Mutating a minibinder against a WGR domain-containing protein

The target is a WGR domain-containing protein from Novosphingobium, possibly a single domain of it: MNIETTLNQLLAPEGGCLALEARDPARGLARRWQVEVGQDLFGWTTLTWNWGRIGTAGQGKQLSFAARSEARKAVRALLQRRMRAPRRIGVAYVPVAS

The starting design is an 80-residue minibinder: MSEAAKKEMKELLSSLFDEEDIEGLIKQVKDGNLTEKEKKQLKKFLKKQYSKQEIKLIYDKLEGSQFENFRKILKEVLEE

Predicted starting complex, target first:
Amino acid sequence: MNIETTLNQLLAPEGGCLALEARDPARGLARRWQVEVGQDLFGWTTLTWNWGRIGTAGQGKQLSFAARSEARKAVRALLQRRMRAPRRIGVAYVPVAS
Amino acid sequence: MSEAAKKEMKELLSSLFDEEDIEGLIKQVKDGNLTEKEKKQLKKFLKKQYSKQEIKLIYDKLEGSQFENFRKILKEVLEE
């Protein structure tokens, strides 16, 4: 997956979402990681990302940016971190339909 | 604590937990001297976010490590 292509898709005018999962039923591993870019009611670009065990609310953070360039910078940093993060217990995160 | 020691701790924990959870866990795992409230919160988080199979694997991986107090908390999670 190319970071710049994914970044452009997430920052499309209609918004975007990327969802990843890591699953290993033998070890009870069922994890998700997702990011969503959109707009709030005031027209600010929102960055929402969530992670945790599939089937739970998990953990999440949200940031809002008045300048779209700052949102793009933040999303790029998240994608770079995700793409460089080690596997968890040897299981890779893979894209899924959200 | 040195930056090298922090990195080693993060690398160990990242092989066991979600990367995004690591910063919150470092404070709690490092010392293990938690209030009863903090301990209850940590156990609730672990039970909700990790399966018992995952907790068992983590518990076993930390045997003989500097994380003995944290291992006791993991054992309580496994027994509850």
């Amino acid at each position: 997956m190319n970071i710049e292509t994914t970044l452009n898709q997430l920052l499309a005018p209609e918004g975007g979402c990327l969802a990843l999962e890591a699953r290993d039923p033998a070890r009870g591993l069922a994890r998700r990681w997702q990011v969503e870019v959109g707009q709030d009611l005031f027209g600010w670009t929102t960055l929402t990302w969530n992670w945790g065990r599939i089937g739970t609310a998990g953990q999440g953070k949200q940031l809002s940016f008045a300048a779209r360039s700052e949102a793009r910078k933040a999303v790029r940093a998240l994608l770079q971190r995700r793409m460089r993060a080690p596997r968890r217990i040897g299981v890779a995160y893979v894209p899924v339909a959200s | 604590m040195s930056e090298a020691a922090k990195k080693e701790m993060k690398e160990l924990l990242s092989s066991l937990f979600d990367e995004e959870d690591i910063e919150g866990l470092i404070k709690q795992v490092k010392d293990g001297n938690l209030t009863e409230k903090e301990k209850k919160q940590l156990k609730k988080f672990l039970k909700k976010q990790y399966s018992k199979q995952e907790i068992k694997l983590i518990y076993d991986k930390l045997e003989g490590s500097q994380f003995e107090n944290f291992r006791k908390i993991l054992k309580e999670v496994l027994e509850e």

The structures and binding effects described here, however plausible, are computed predictions and not measurements.

After the Q53N mutation, does predicted binding go down relative to the starting design, our first reference? Yes, it goes down. Q53, in the binder's fourth helix, rests against target R27 and hydrogen bonds to the backbone of target G28. Asparagine keeps the amide but is one carbon shorter, so it may not reach. The candidate has no reliably predicted pose, which leaves its own contacts unknown.

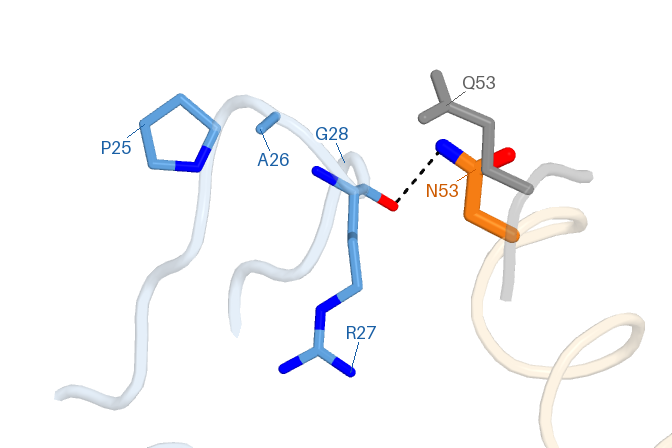
Q53N near target R27 and G28, with the old side chain gray, the new one orange and target residues blue. Dashes in these pictures mark polar contacts in a single prediction; the text follows the consensus of the predictions, so the two can differ.

How does the E19N candidate fare against the reference? It is predicted to fare worse. E19, in the binder's second helix, lies against target R81. A shorter, neutral amide probably suits that positive arginine less well than glutamate does, though where N19 would sit is uncertain.

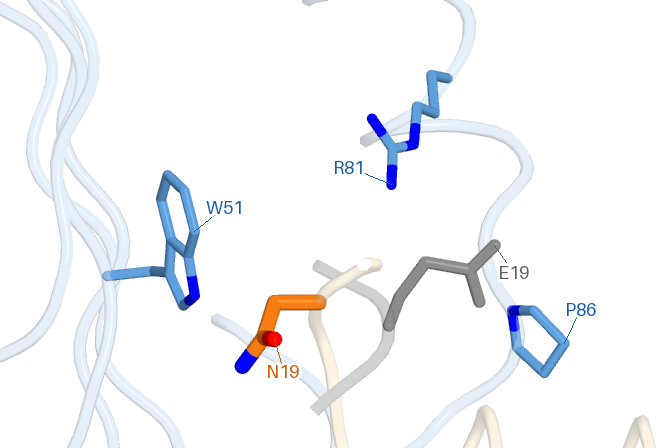
E19N near target W51 and R81.

Is a candidate combining D18Y, E19H and E20L a stronger predicted binder? No, it is weaker, and its placement is unclear. In the reference, binder loop residue D18 forms salt bridges with target R31 and R88 and a hydrogen bond to target Y93. E19 touches target R81, while its helix neighbour E20 engages target W33, W51 and R82. Removing three acids from this arginine-rich site is a plausible cause, but no single mutation can be blamed.

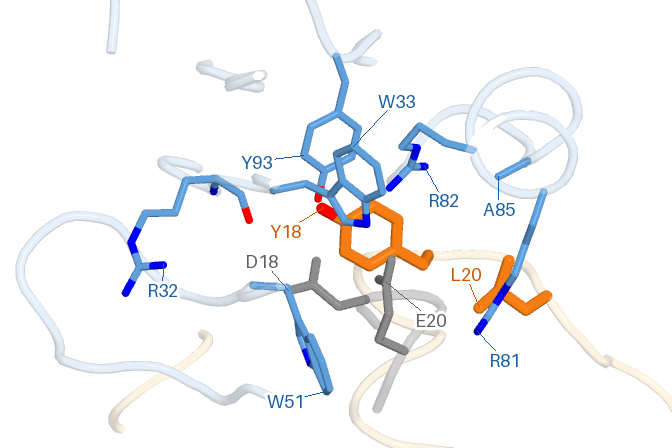
D18Y and E20L near target W33, W51, R82 and Y93.

Does predicted binding go down with D18P? No, it goes up instead, and this candidate becomes the reference. Proline gives up the aspartate's salt bridges and hydrogen bond and settles against target I89. Elsewhere, the backbone of binder S15 gains a hydrogen bond to target R27, binder F17 meets target L29, and binder E19 forms a salt bridge with target R81. Hydrogen bonds from binder D21 to target W51, and from binder Q49 to target R53 and T56, are lost. Proline may help by stiffening the loop while offering a nonpolar surface.

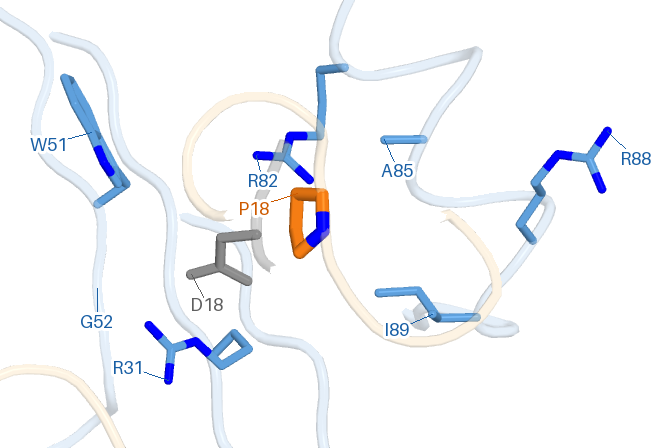
D18P near target R31, A85, R88 and I89.

With P18 carried forward, how does E54I compare? It is predicted to fare far worse. E54, in the binder's fourth helix, lies against target G28 and L29 and forms salt bridges with target R31 and R53. No dependable pose emerges for the candidate, but isoleucine cannot pair with either arginine, which likely explains the drop.

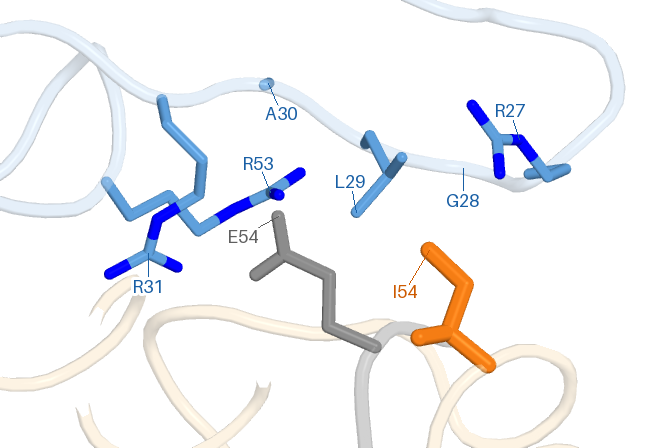
E54I near target G28, L29, R31 and R53.

Do S14D, Y50F and L57G together make a stronger predicted binder? No, a far weaker one, with no clear placement. In the reference, S14 in the first helix only grazes target R88 and I89, loop residue Y50 leans on target R31, and L57 in the fourth helix touches target R27. The mutations add a charge, remove a ring hydroxyl and replace a leucine with glycine, which tends to loosen helices. Any of these could contribute.

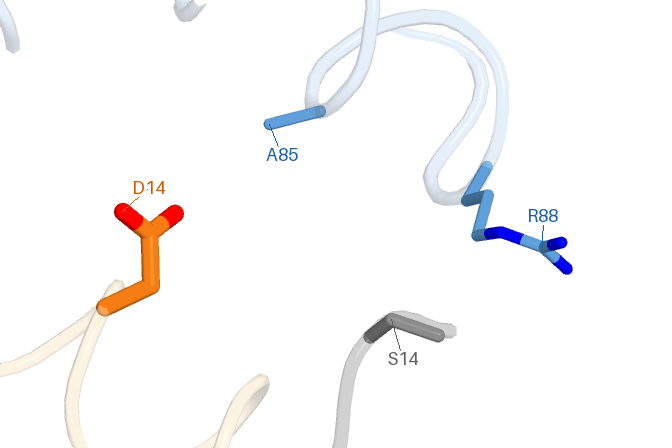
S14D near target A85 and R88.

After E20D, does predicted binding fall? Yes, it falls sharply. Binder E20 hydrogen bonds to target W33, rests on target W51 and forms a salt bridge with target R82. Aspartate keeps the charge with less reach, which may be too little in this particular reference. The candidate's pose is too uncertain to confirm that.

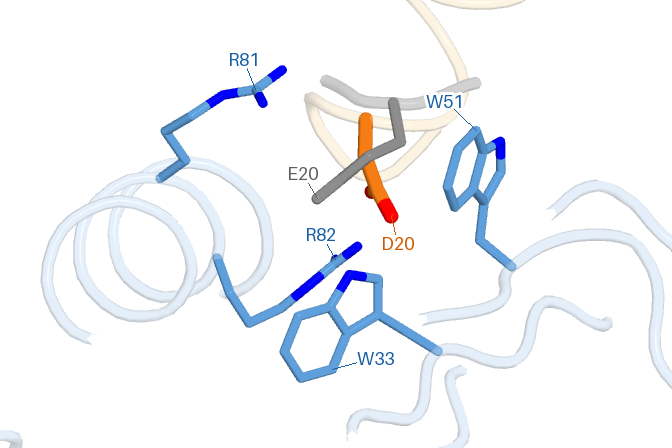
E20D near target W33, W51, R81 and R82.

How does D21E, the opposite swap at the next position, fare? Far worse, by prediction. D21, in the binder's second helix, sits against target R31 and forms a salt bridge with it. The new contacts are unresolved, but the charge is unchanged, so the extra carbon may push the acid out of position.

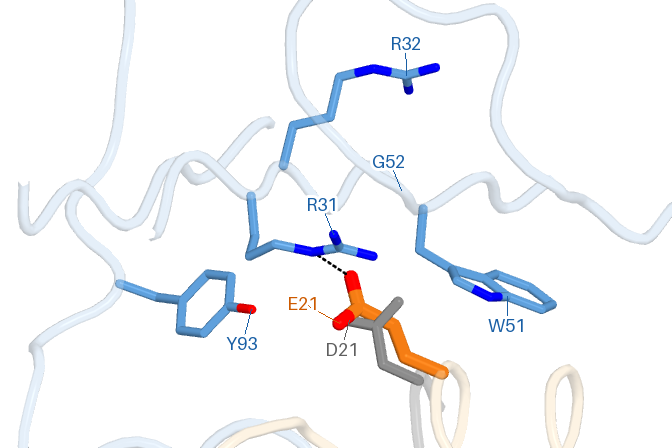
D21E near target R31, W51 and Y93.

Is S51Q expected to bind more strongly than the reference? No, much more weakly. Binder loop residue S51 only brushes target G28 and R53, and the candidate cannot be placed with confidence. Such light contacts do not explain so large a loss, although glutamine may simply need more room than the loop has.

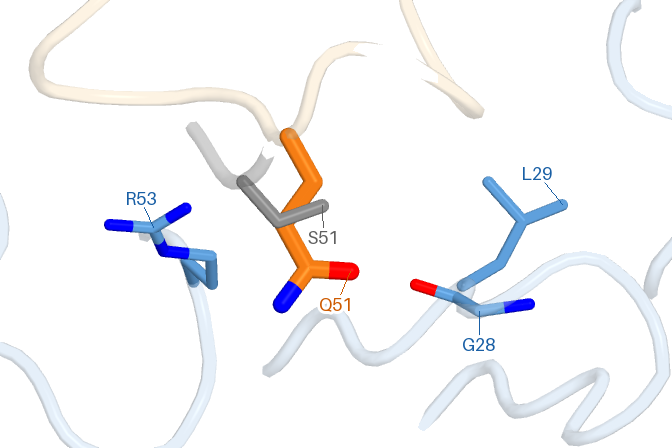
S51Q near target G28, L29 and R53.

Does Q53E lower predicted binding? Yes, it does. In this reference binder Q53 lies against target G28, while the position of its replacement is uncertain. Glutamate is about the same size, but it adds a charge and cannot donate a hydrogen bond from its side chain, which may make it a poorer partner for the target backbone.

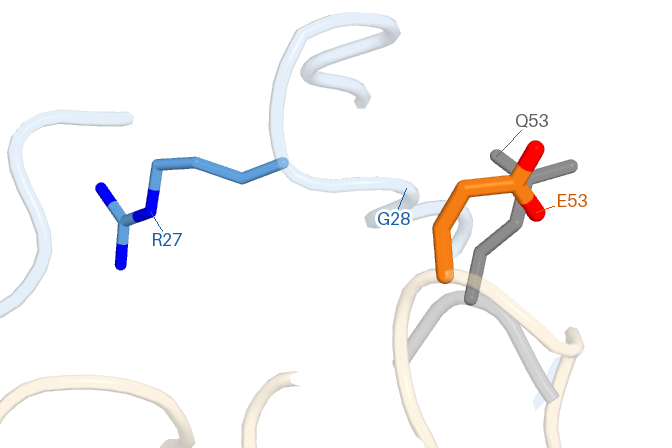
Q53E near target R27 and G28.

How does D21N compare with the reference? It is predicted to do far worse, and it has no settled pose. Asparagine keeps roughly the shape of binder D21 but lacks the charge for the salt bridge to target R31. Taken with D21E, this suggests that both charge and length matter here.

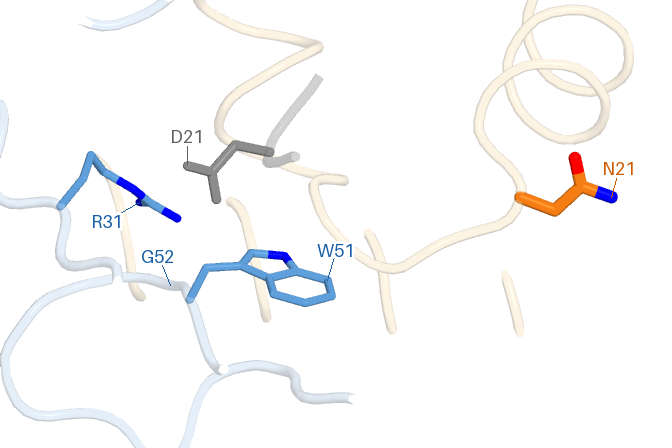
D21N near target R31, W51 and G52.

Is the S15E candidate a stronger predicted binder? No, it is far weaker. S15, in the binder's first helix, hydrogen bonds to target R27 through its backbone, which glutamate could in principle do too. Without a trustworthy pose for the candidate, the contacts leave this loss unexplained.

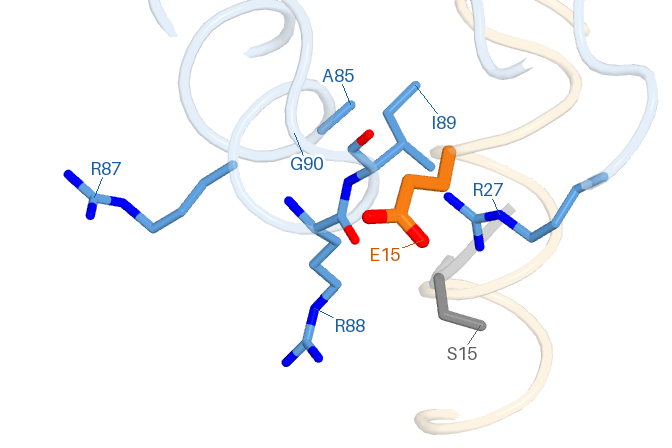
S15E near target R27, R88 and I89.

With Q53Y, does predicted binding go down? Yes, a long way. Tyrosine puts a bulky ring where binder Q53 meets target G28, and no reliable arrangement is found. A shorter, a charged and an aromatic replacement have each lost ground, so glutamine's length and neutral amide seem to suit this spot together.

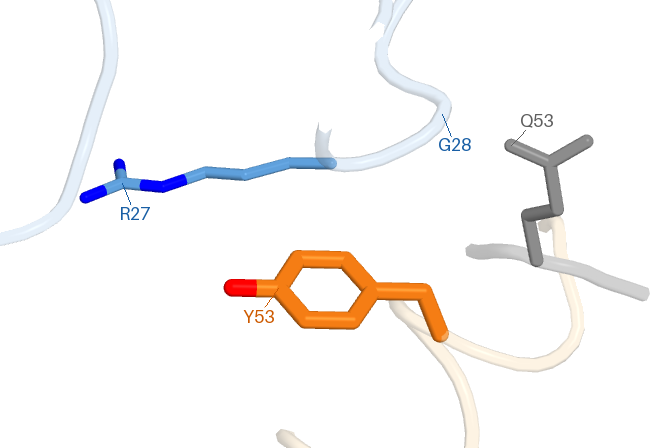
Q53Y near target R27 and G28.

How does the combination of F17A, E19K and E54S fare? It is predicted to fare far worse, with its contacts undetermined. The binder loses the loop's F17 ring, which touches target L29, reverses the charge facing target R81, and drops the acid that pairs with target R31 and R53. The result agrees with the single mutations at positions 19 and 54, but the three effects cannot be separated.

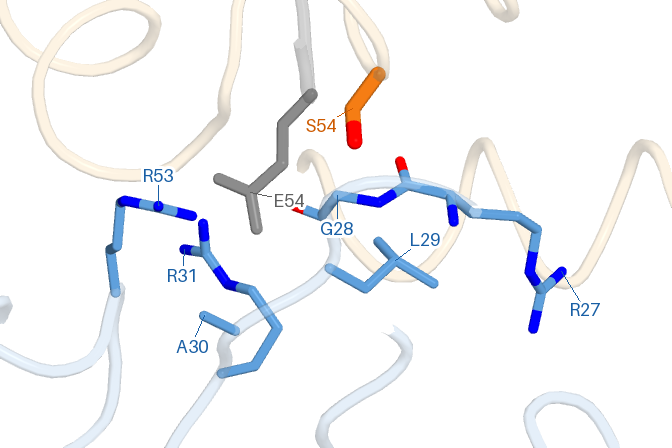
E54S near target G28, L29, R31 and R53.

Does predicted binding drop after E20Y? Yes, it drops steeply. An aromatic ring might seem a good neighbour for target W33 and W51, but tyrosine is bulkier than binder E20 and cannot keep its salt bridge to target R82. Size or lost charge could be responsible, and the uncertain pose does not tell them apart.

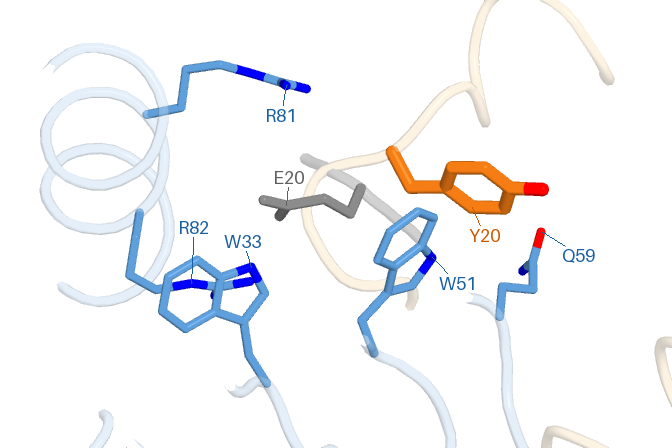
E20Y near target W33, W51 and R82.

How does E19I measure up to the reference? Its predicted binding is far worse. Binder E19 forms a salt bridge with target R81, which a nonpolar isoleucine cannot make. Although the candidate's contacts are unknown, this result and E19N both point to a preference for an acid here.

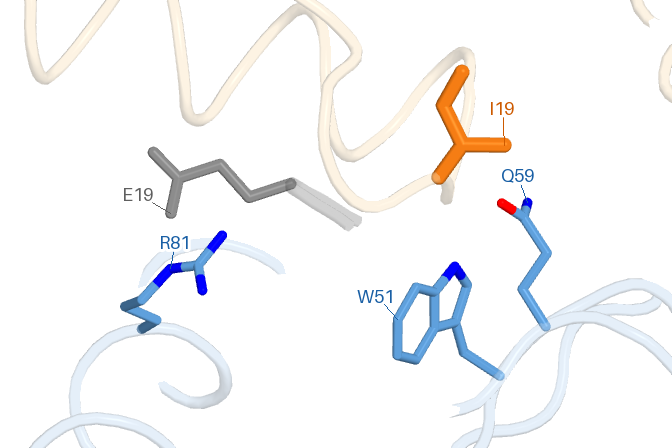
E19I near target W51, Q59 and R81.

Is S14Y a stronger predicted binder than the reference? Yes, far stronger, and it becomes the new reference, with P18 retained. Where binder S14 hardly reaches target R88 and I89, Y14 lies against R88 and hydrogen bonds to it through the binder backbone. The backbone hydrogen bond to target R27 shifts from binder S15 to L16, and binder E23 loses a salt bridge with target R81. Closer engagement of R88 probably drives the gain, whether through the ring, the backbone or both.

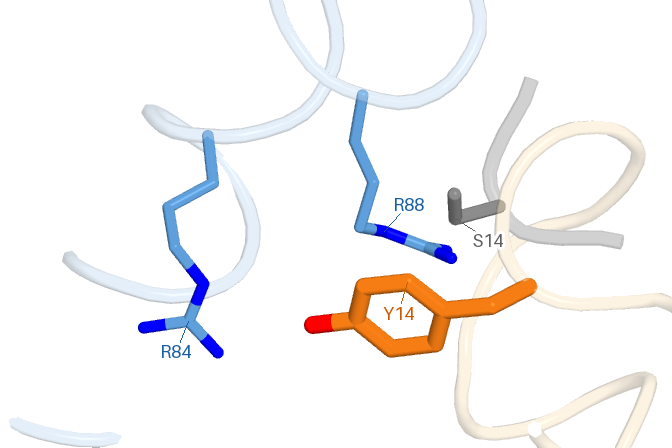
S14Y near target R84 and R88.

Do Y14G, E20D and K30G together strengthen predicted binding? Yes, they do, and all three are kept. Binder G14 gives up the ring's contact with target R88 but keeps the backbone hydrogen bond. In the reference, binder E20 rests on target W51, makes a backbone hydrogen bond to it, and pairs with target R81 and R82. D20 keeps all of this except the R82 salt bridge, and adds hydrogen bonds to target W33 and W49. Binder loop position 30 has no lasting target contact before or after.

Nearby, binder F17 moves from target L29 to R31, binder P18 leaves target R31 and gains R82 and A85, and binder L16 loses its bond to target R27. Since E20D alone does far worse in an earlier reference, its effect may depend on its surroundings, and none of the three mutations can take the credit alone.

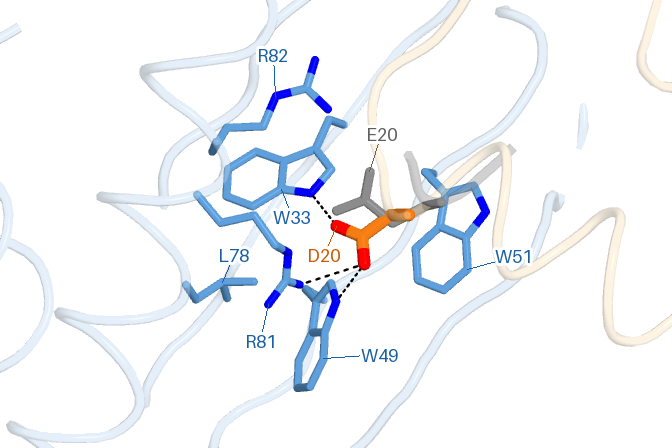
E20D near target W33, W49, W51 and R81.

This candidate is the best overall, with far better predicted binding than the starting design. It differs from the start by S14G, D18P, E20D and K30G, and its sequence is: MSEAAKKEMKELLGSLFPEDDIEGLIKQVGDGNLTEKEKKQLKKFLKKQYSKQEIKLIYDKLEGSQFENFRKILKEVLEE

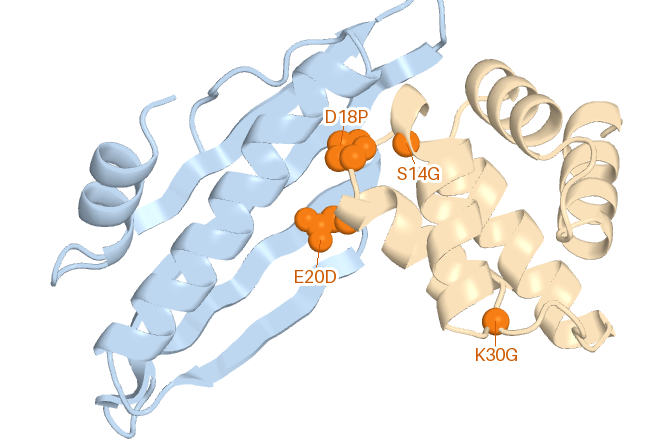
The whole final complex, with the target pale blue, the binder pale orange and the side chains that differ from the start as orange spheres.

The predictions favor a binder that meets this target's arginines and tryptophans with carefully placed acids. Binder E19 pairs with target R81, D21 with target R31, and E54 with target R53. Position 20 favors an acid beside target W33 and W51, with the suitable length apparently depending on the rest of the design. At position 18, proline is preferred to aspartate and nestles among target R82, A85, I89 and Y93. At position 14, the two best designs share a backbone hydrogen bond to target R88, one with tyrosine and one with glycine.

Along the target's R27 and G28 loop, the predictions favor a small serine at binder position 51 and glutamine at 53. Binder F17 and Y50 lay their rings against target R31, and binder L57 touches target R27, though these are changed only in combinations. Binder F45, K48 and Q49, which contact the target around T56 and Q59, remain untested.

The predictions disfavor removing the acids at binder positions 19, 20, 21 and 54, lengthening D21, and putting glutamine at 51 or tyrosine at 53. They also give no general reward for negative charge: S15E and Q53E both lower predicted binding, despite the many arginines on this face of the target.